A binder for this site on a type II toxin-antitoxin RelE/ParE family toxin from Actinomycetes has to deal with charged and nonpolar side chains lying close together on helices and strands. Covering the nonpolar ones risks burying a charge without a partner.

The target sequence is MSLAFEFHPEADAEFDADVFWYEDREPGLGRRFRMQVGAAVDAVVQDPEAWAVWPGWDREPVVRSKGVHSFSYRVVYFAQDDVLTIVAVANTKRRPGYWRDRVGV

The starting antibody Fv is VH: EVQLVQSGAEVKKPGSSVKVSCKASGGTFINFAVSWVRQAPGQGLEWMGGISYFLDTANYAQKFQGRVTITADESTSTAYMELSSLRSEDTAVYYCARKPIFTPVFHSWGQGTLVTVSS VL: NFMLTQPHSVSESPGKTVTISCTRSSGDIRSNVVYWYQQRPGSAPTTVIYRNKVNPSGVPDRFSGSIDSSSNSASLTISGLKTEDEADYYCQSSDRRRDIVVFGGGTKLTVL

All structures and binding outcomes here are predictions, with no measurements behind them. Binder residues carry H: (heavy) or L: (light), target residues have no prefix, and numbering is sequential along each chain. Each mutant is made from the baseline, the best design so far, and compared with it.

L:N55F replaces a CDR-L2 asparagine that has no lasting target contact. The prediction places it above the baseline, and it is carried forward. The ring rests against P9 and L:R51 reaches V83, while the salt bridge from L:K53 to D81 disappears. An aromatic face suits a proline ring, which probably outweighs that loss.

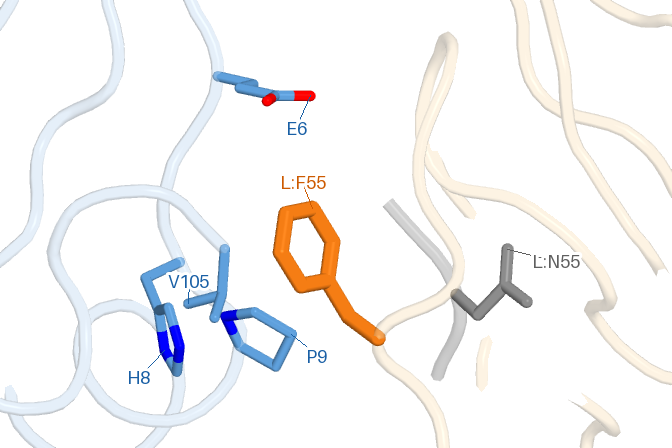
L:N55F near E6, H8, P9 and V105, with the old binder overlaid on the new pose, the old side chain gray, the new one orange and target residues blue. Each close-up shows one of several predicted models, with close polar atoms joined by dashes; the discussion ignores those that don't recur across predictions.

L:V33I enlarges a CDR-L1 valine that grazes A4, F5, E6 and V83. For predicted binding, the mutation is detrimental. Isoleucine sits more closely against those same residues, so the contacts do not explain the decline.

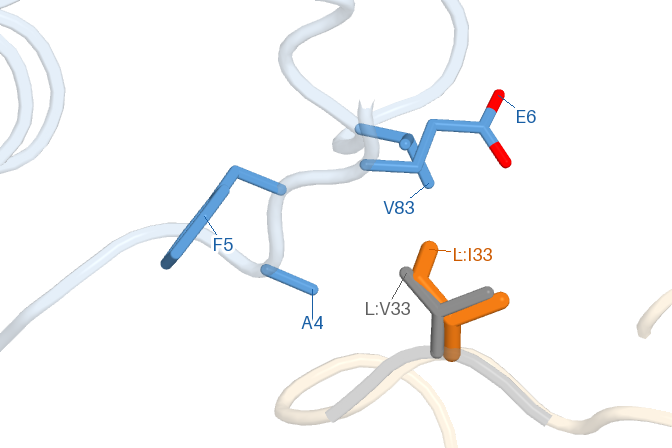
L:V33I beside A4, F5, E6 and V83.

H:F29L, at a CDR-H1 position with no steady partner, is paired with L:V33I at that lightly touching valine. This mutant is expected to engage the target less tightly than the baseline. H:L29 finds no partner, L:I33 meets V83, and heavy-chain contacts with D16, R31 and R34 drop out. Since L:V33I is unfavorable alone, the effect of H:F29L is unclear.

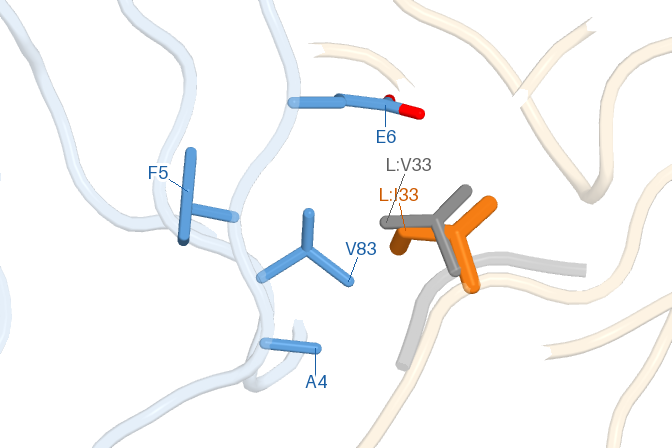
L:V33I in the double mutant, with A4, F5, E6 and V83.

H:T103N changes a CDR-H3 threonine that hydrogen-bonds to D12. The model says this weakens the interface. Asparagine bonds to the F7 backbone instead, while H:I101 loses its packing with D16 and H:F102 with R34. The threonine hydroxyl may help position the whole loop.

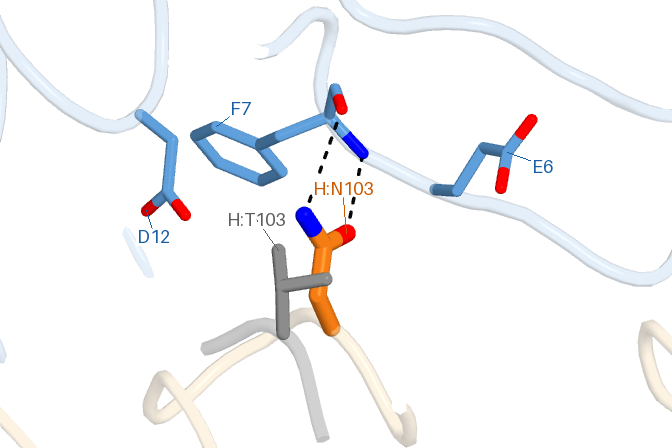
H:T103N with E6, F7 and D12.

H:I101V shortens a CDR-H3 residue that nestles among F15, D16, V19 and R34 and bonds to D16 through its backbone. Modelled binding moves sharply downward. Of those partners valine keeps only R34, suggesting that the extra carbon is needed to fill the space.

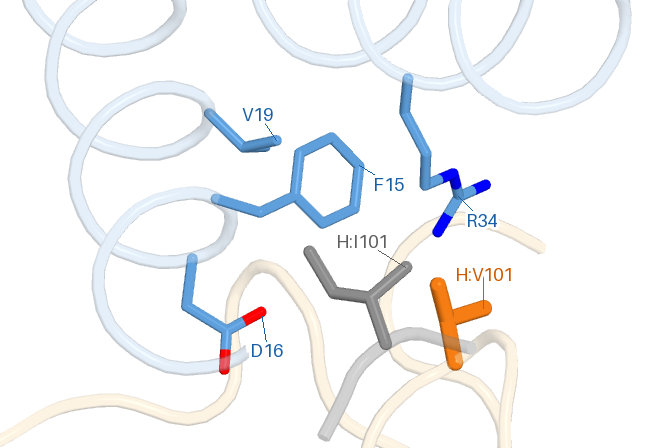
H:I101V among F15, D16, V19 and R34.

H:I30F puts a ring in place of a CDR-H1 isoleucine lying against F20. Its predicted effect on binding is unfavorable. Phenylalanine holds no lasting contact, perhaps because it cannot fit where the branched chain does, and L:R51 leaves V83.

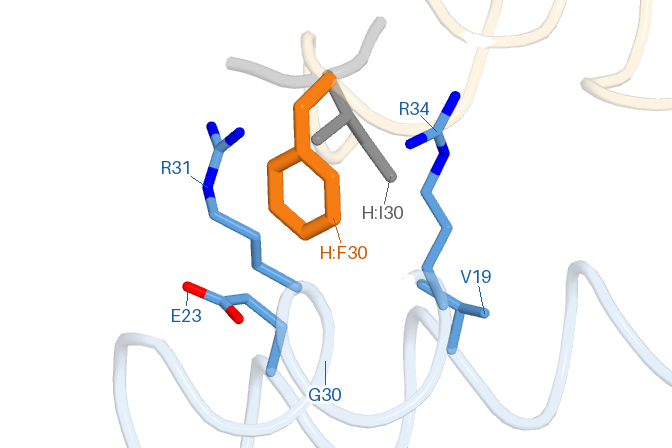
H:I30F with V19, E23, G30, R31 and R34, the old binder overlaid on the new pose.

H:F54L removes a CDR-H2 ring spanning V19, E23, G30, R31 and R34. The calculation puts this mutant below the baseline. Leucine retains only V19 and R34, so in this setting it probably covers too little of the helical surface.

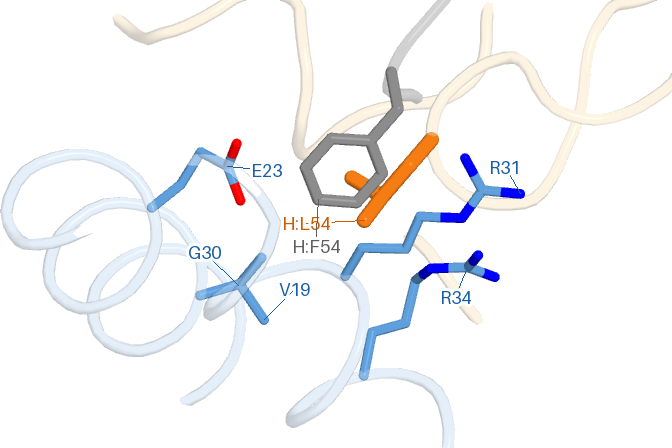
H:F54L against V19, E23, G30, R31 and R34.

H:D56A removes a CDR-H2 carboxylate paired with R31. As far as computed binding goes, it is strongly detrimental. Alanine has no steady partner, and the salt bridge from L:R30 to D82 also goes. Leaving R31 without its countercharge is the likely cost.

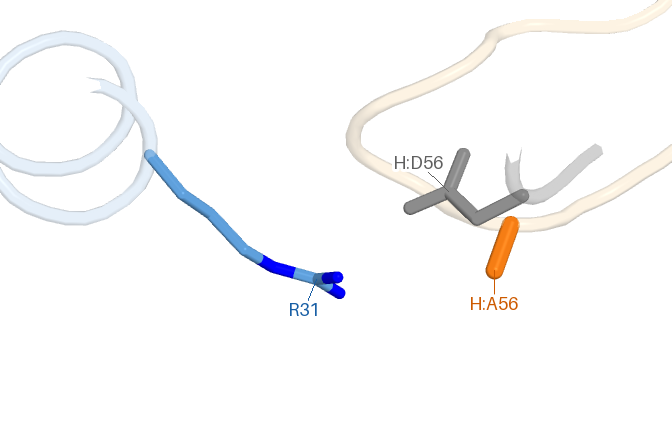
H:D56A near R31.

H:P100Y and L:S31V replace a CDR-H3 proline resting on D12 and a CDR-L1 serine brushing A4. The mutant is predicted to hold the target less tightly than the baseline. Tyrosine covers D12, A13 and D16, and valine meets A4 and V83, but the binder shifts and both H:F54 and H:F102 lose R34. That displacement may outweigh the added contacts.

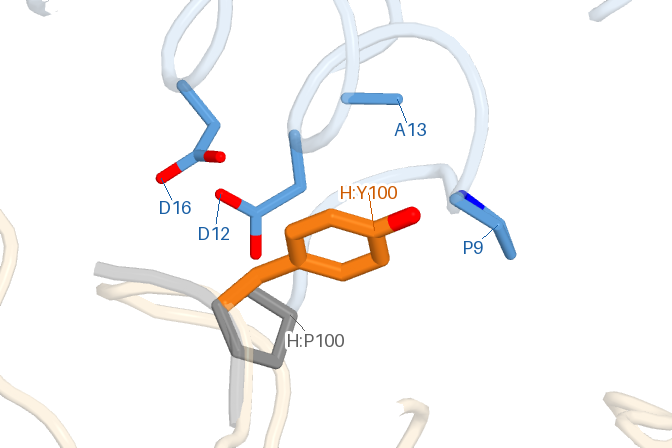
H:P100Y with P9, D12, A13 and D16.

H:S52D in CDR-H2 and L:N52F in CDR-L2 change residues that lack stable target contacts. According to the model, the pair strengthens the interface, and both join the baseline. H:D52 forms a salt bridge with R34, and L:F52 lies across E6, H8, P9 and T85, although L:R30 loses its bridge to D82. Both charge pairing and added burial plausibly contribute.

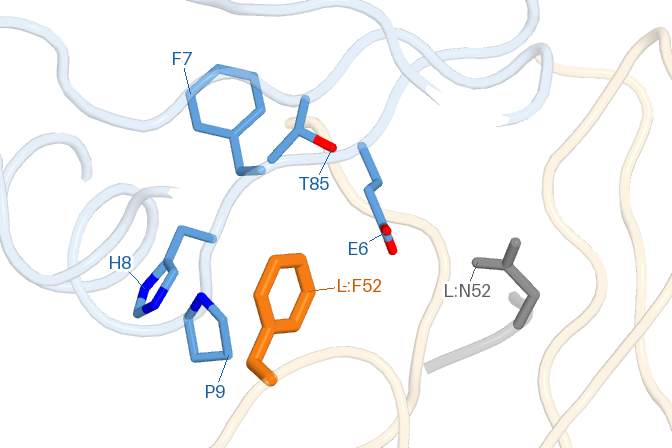
L:N52F with E6, F7, H8, P9 and T85, the old binder overlaid on the new pose.

H:F32V trims a CDR-H1 ring touching D16, V19 and F20, while H:I101R replaces the isoleucine among F15, D16, V19 and R34. Predicted binding falls far below the baseline. Valine merely skims D16, and arginine brings its positive charge close to R34. Lost packing and repulsion are both likely costs.

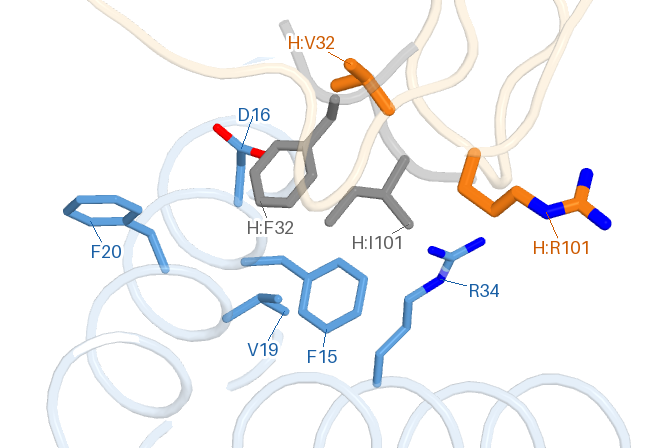
H:I101R and H:F32V with F15, D16, V19, F20 and R34.

L:R30W and L:V54W replace a CDR-L1 arginine grazing A4 and D82 and a CDR-L2 valine against P9. Their computed effect is strongly unfavorable. L:W30 remains peripheral, while L:W54 trades P9 for E6, H8, T85 and V105. Heavy-chain contacts also rearrange, with H:L55 leaving R34, so the added bulk may disturb how the Fv sits.

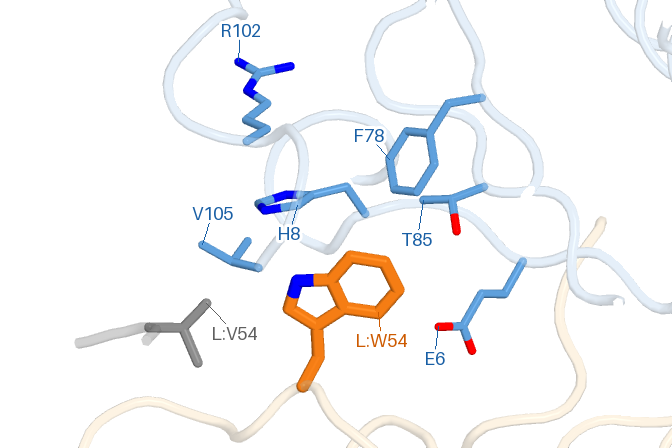
L:V54W with E6, H8, F78, T85, R102 and V105, the old binder overlaid on the new pose.

L:S31I and L:F52Q change the serine brushing A4 and the ring over E6, H8, P9 and T85. The prediction ranks the pair below the baseline. Isoleucine still only brushes A4, and glutamine keeps none of the ring's contacts, which seems the likelier cause.

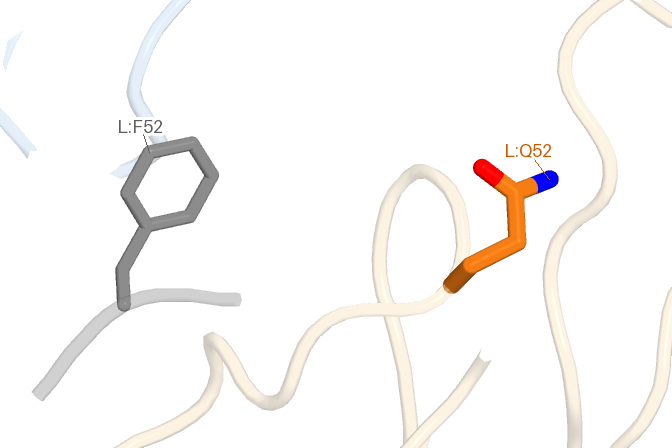
L:F52Q with the old binder overlaid on the new pose and no target residue near enough to draw.

H:F32R replaces the ring on D16, V19 and F20, and L:R51Y replaces a CDR-L2 arginine that touches V83 and forms a salt bridge with E6. For modelled binding, the combination is detrimental. H:R32 finds no steady partner, tyrosine touches E6 without balancing its charge, and L:F52 leaves E6, H8 and P9 for V83. Either mutation could be responsible.

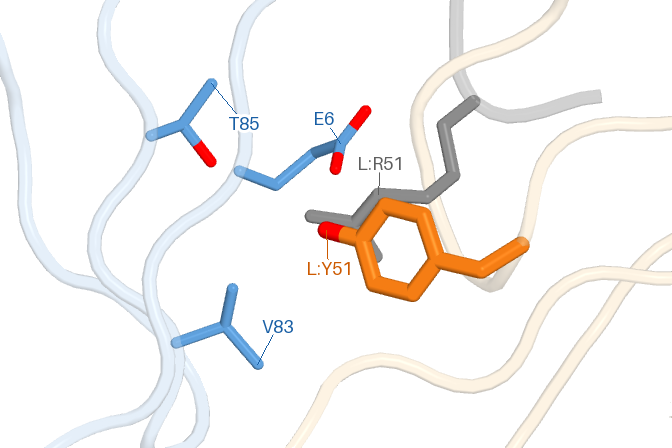
L:R51Y with E6, V83 and T85, the old binder overlaid on the new pose.

H:I101R and L:V54Y replace the isoleucine among F15, D16, V19 and R34 and the valine on P9. This mutant is expected to bind much less tightly than the baseline. Arginine touches F15 and R34, again bringing like charges together, and tyrosine exchanges P9 for V105. Repulsion probably contributes, though H:I101R is never tested alone.

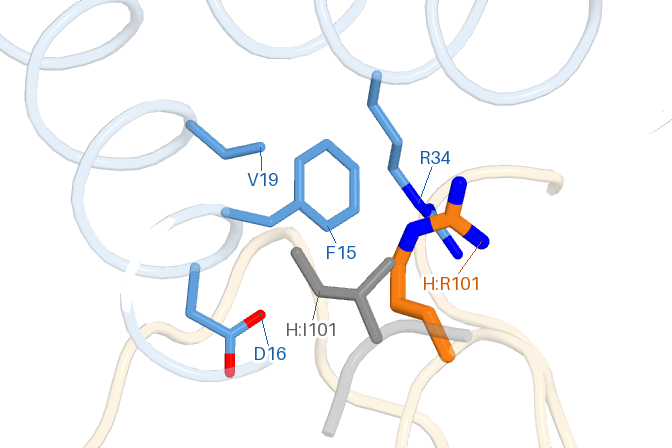
H:I101R among F15, D16, V19 and R34.

H:F54L and L:N32E change a ring that now touches V19 and E23 and a CDR-L1 asparagine skimming A4. Per the model, binding moves upward, and both are kept. Leucine meets E23, R31 and R34, glutamate still only skims A4, and CDR-H1 contacts shift from H:F29 and H:F32 toward H:I30 and H:N31. H:F54L alone is unfavorable in the earlier baseline, so the difference may come from its new surroundings, including H:D52, or from L:N32E.

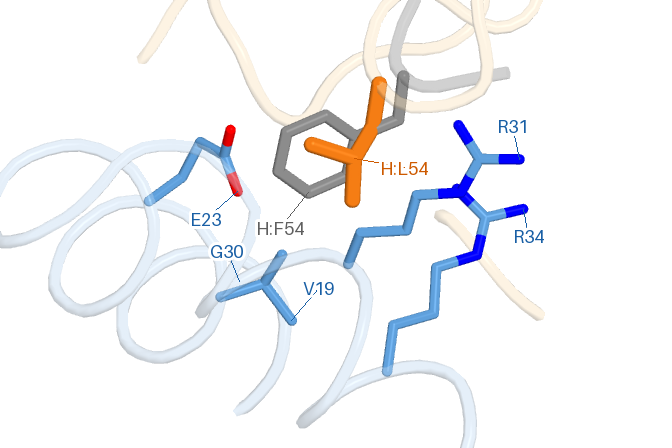
H:F54L in the double mutant, with V19, E23, G30, R31 and R34.

The best design overall carries H:S52D, H:F54L, L:N32E, L:N52F and L:N55F. It is predicted to bind far better than the start, and its interface is modelled with confidence.

Its sequence is VH: EVQLVQSGAEVKKPGSSVKVSCKASGGTFINFAVSWVRQAPGQGLEWMGGIDYLLDTANYAQKFQGRVTITADESTSTAYMELSSLRSEDTAVYYCARKPIFTPVFHSWGQGTLVTVSS VL: NFMLTQPHSVSESPGKTVTISCTRSSGDIRSEVVYWYQQRPGSAPTTVIYRFKVFPSGVPDRFSGSIDSSSNSASLTISGLKTEDEADYYCQSSDRRRDIVVFGGGTKLTVL

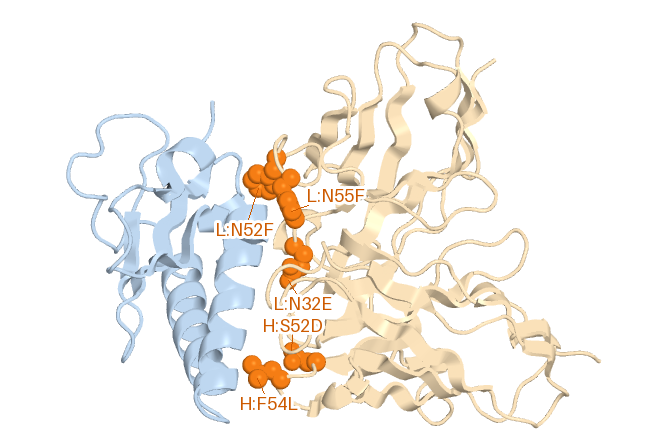
The whole final complex, with the target pale blue, the binder pale orange and side chains that differ from the start as orange spheres.

The predictions favor a closely fitted CDR-H3: H:P100 against D12, the hydroxyl of H:T103 bonding to D12, a branched nonpolar H:I101 beside R34, and an aromatic H:F102 against F7, F15, R34 and G38. They also favor countercharges, with H:D52 facing R34 and L:R51 facing E6. The acid at H:D56 is worth keeping, although its bridge to R31 is not among the final contacts. Around P9 they favor phenylalanines at L:F52 and L:F55, whereas the choice between H:F54 and H:L54 depends on the rest of the design.

The predictions argue against shortening H:I101, placing a positive charge beside R34, or enlarging L:V33 or H:I30. With less certainty, because the evidence comes from paired mutations, they also disfavor large aromatics at L:V54 or H:P100 and loss of the H:F32 ring. Added contact alone is a poor guide, especially when it displaces existing packing around R34.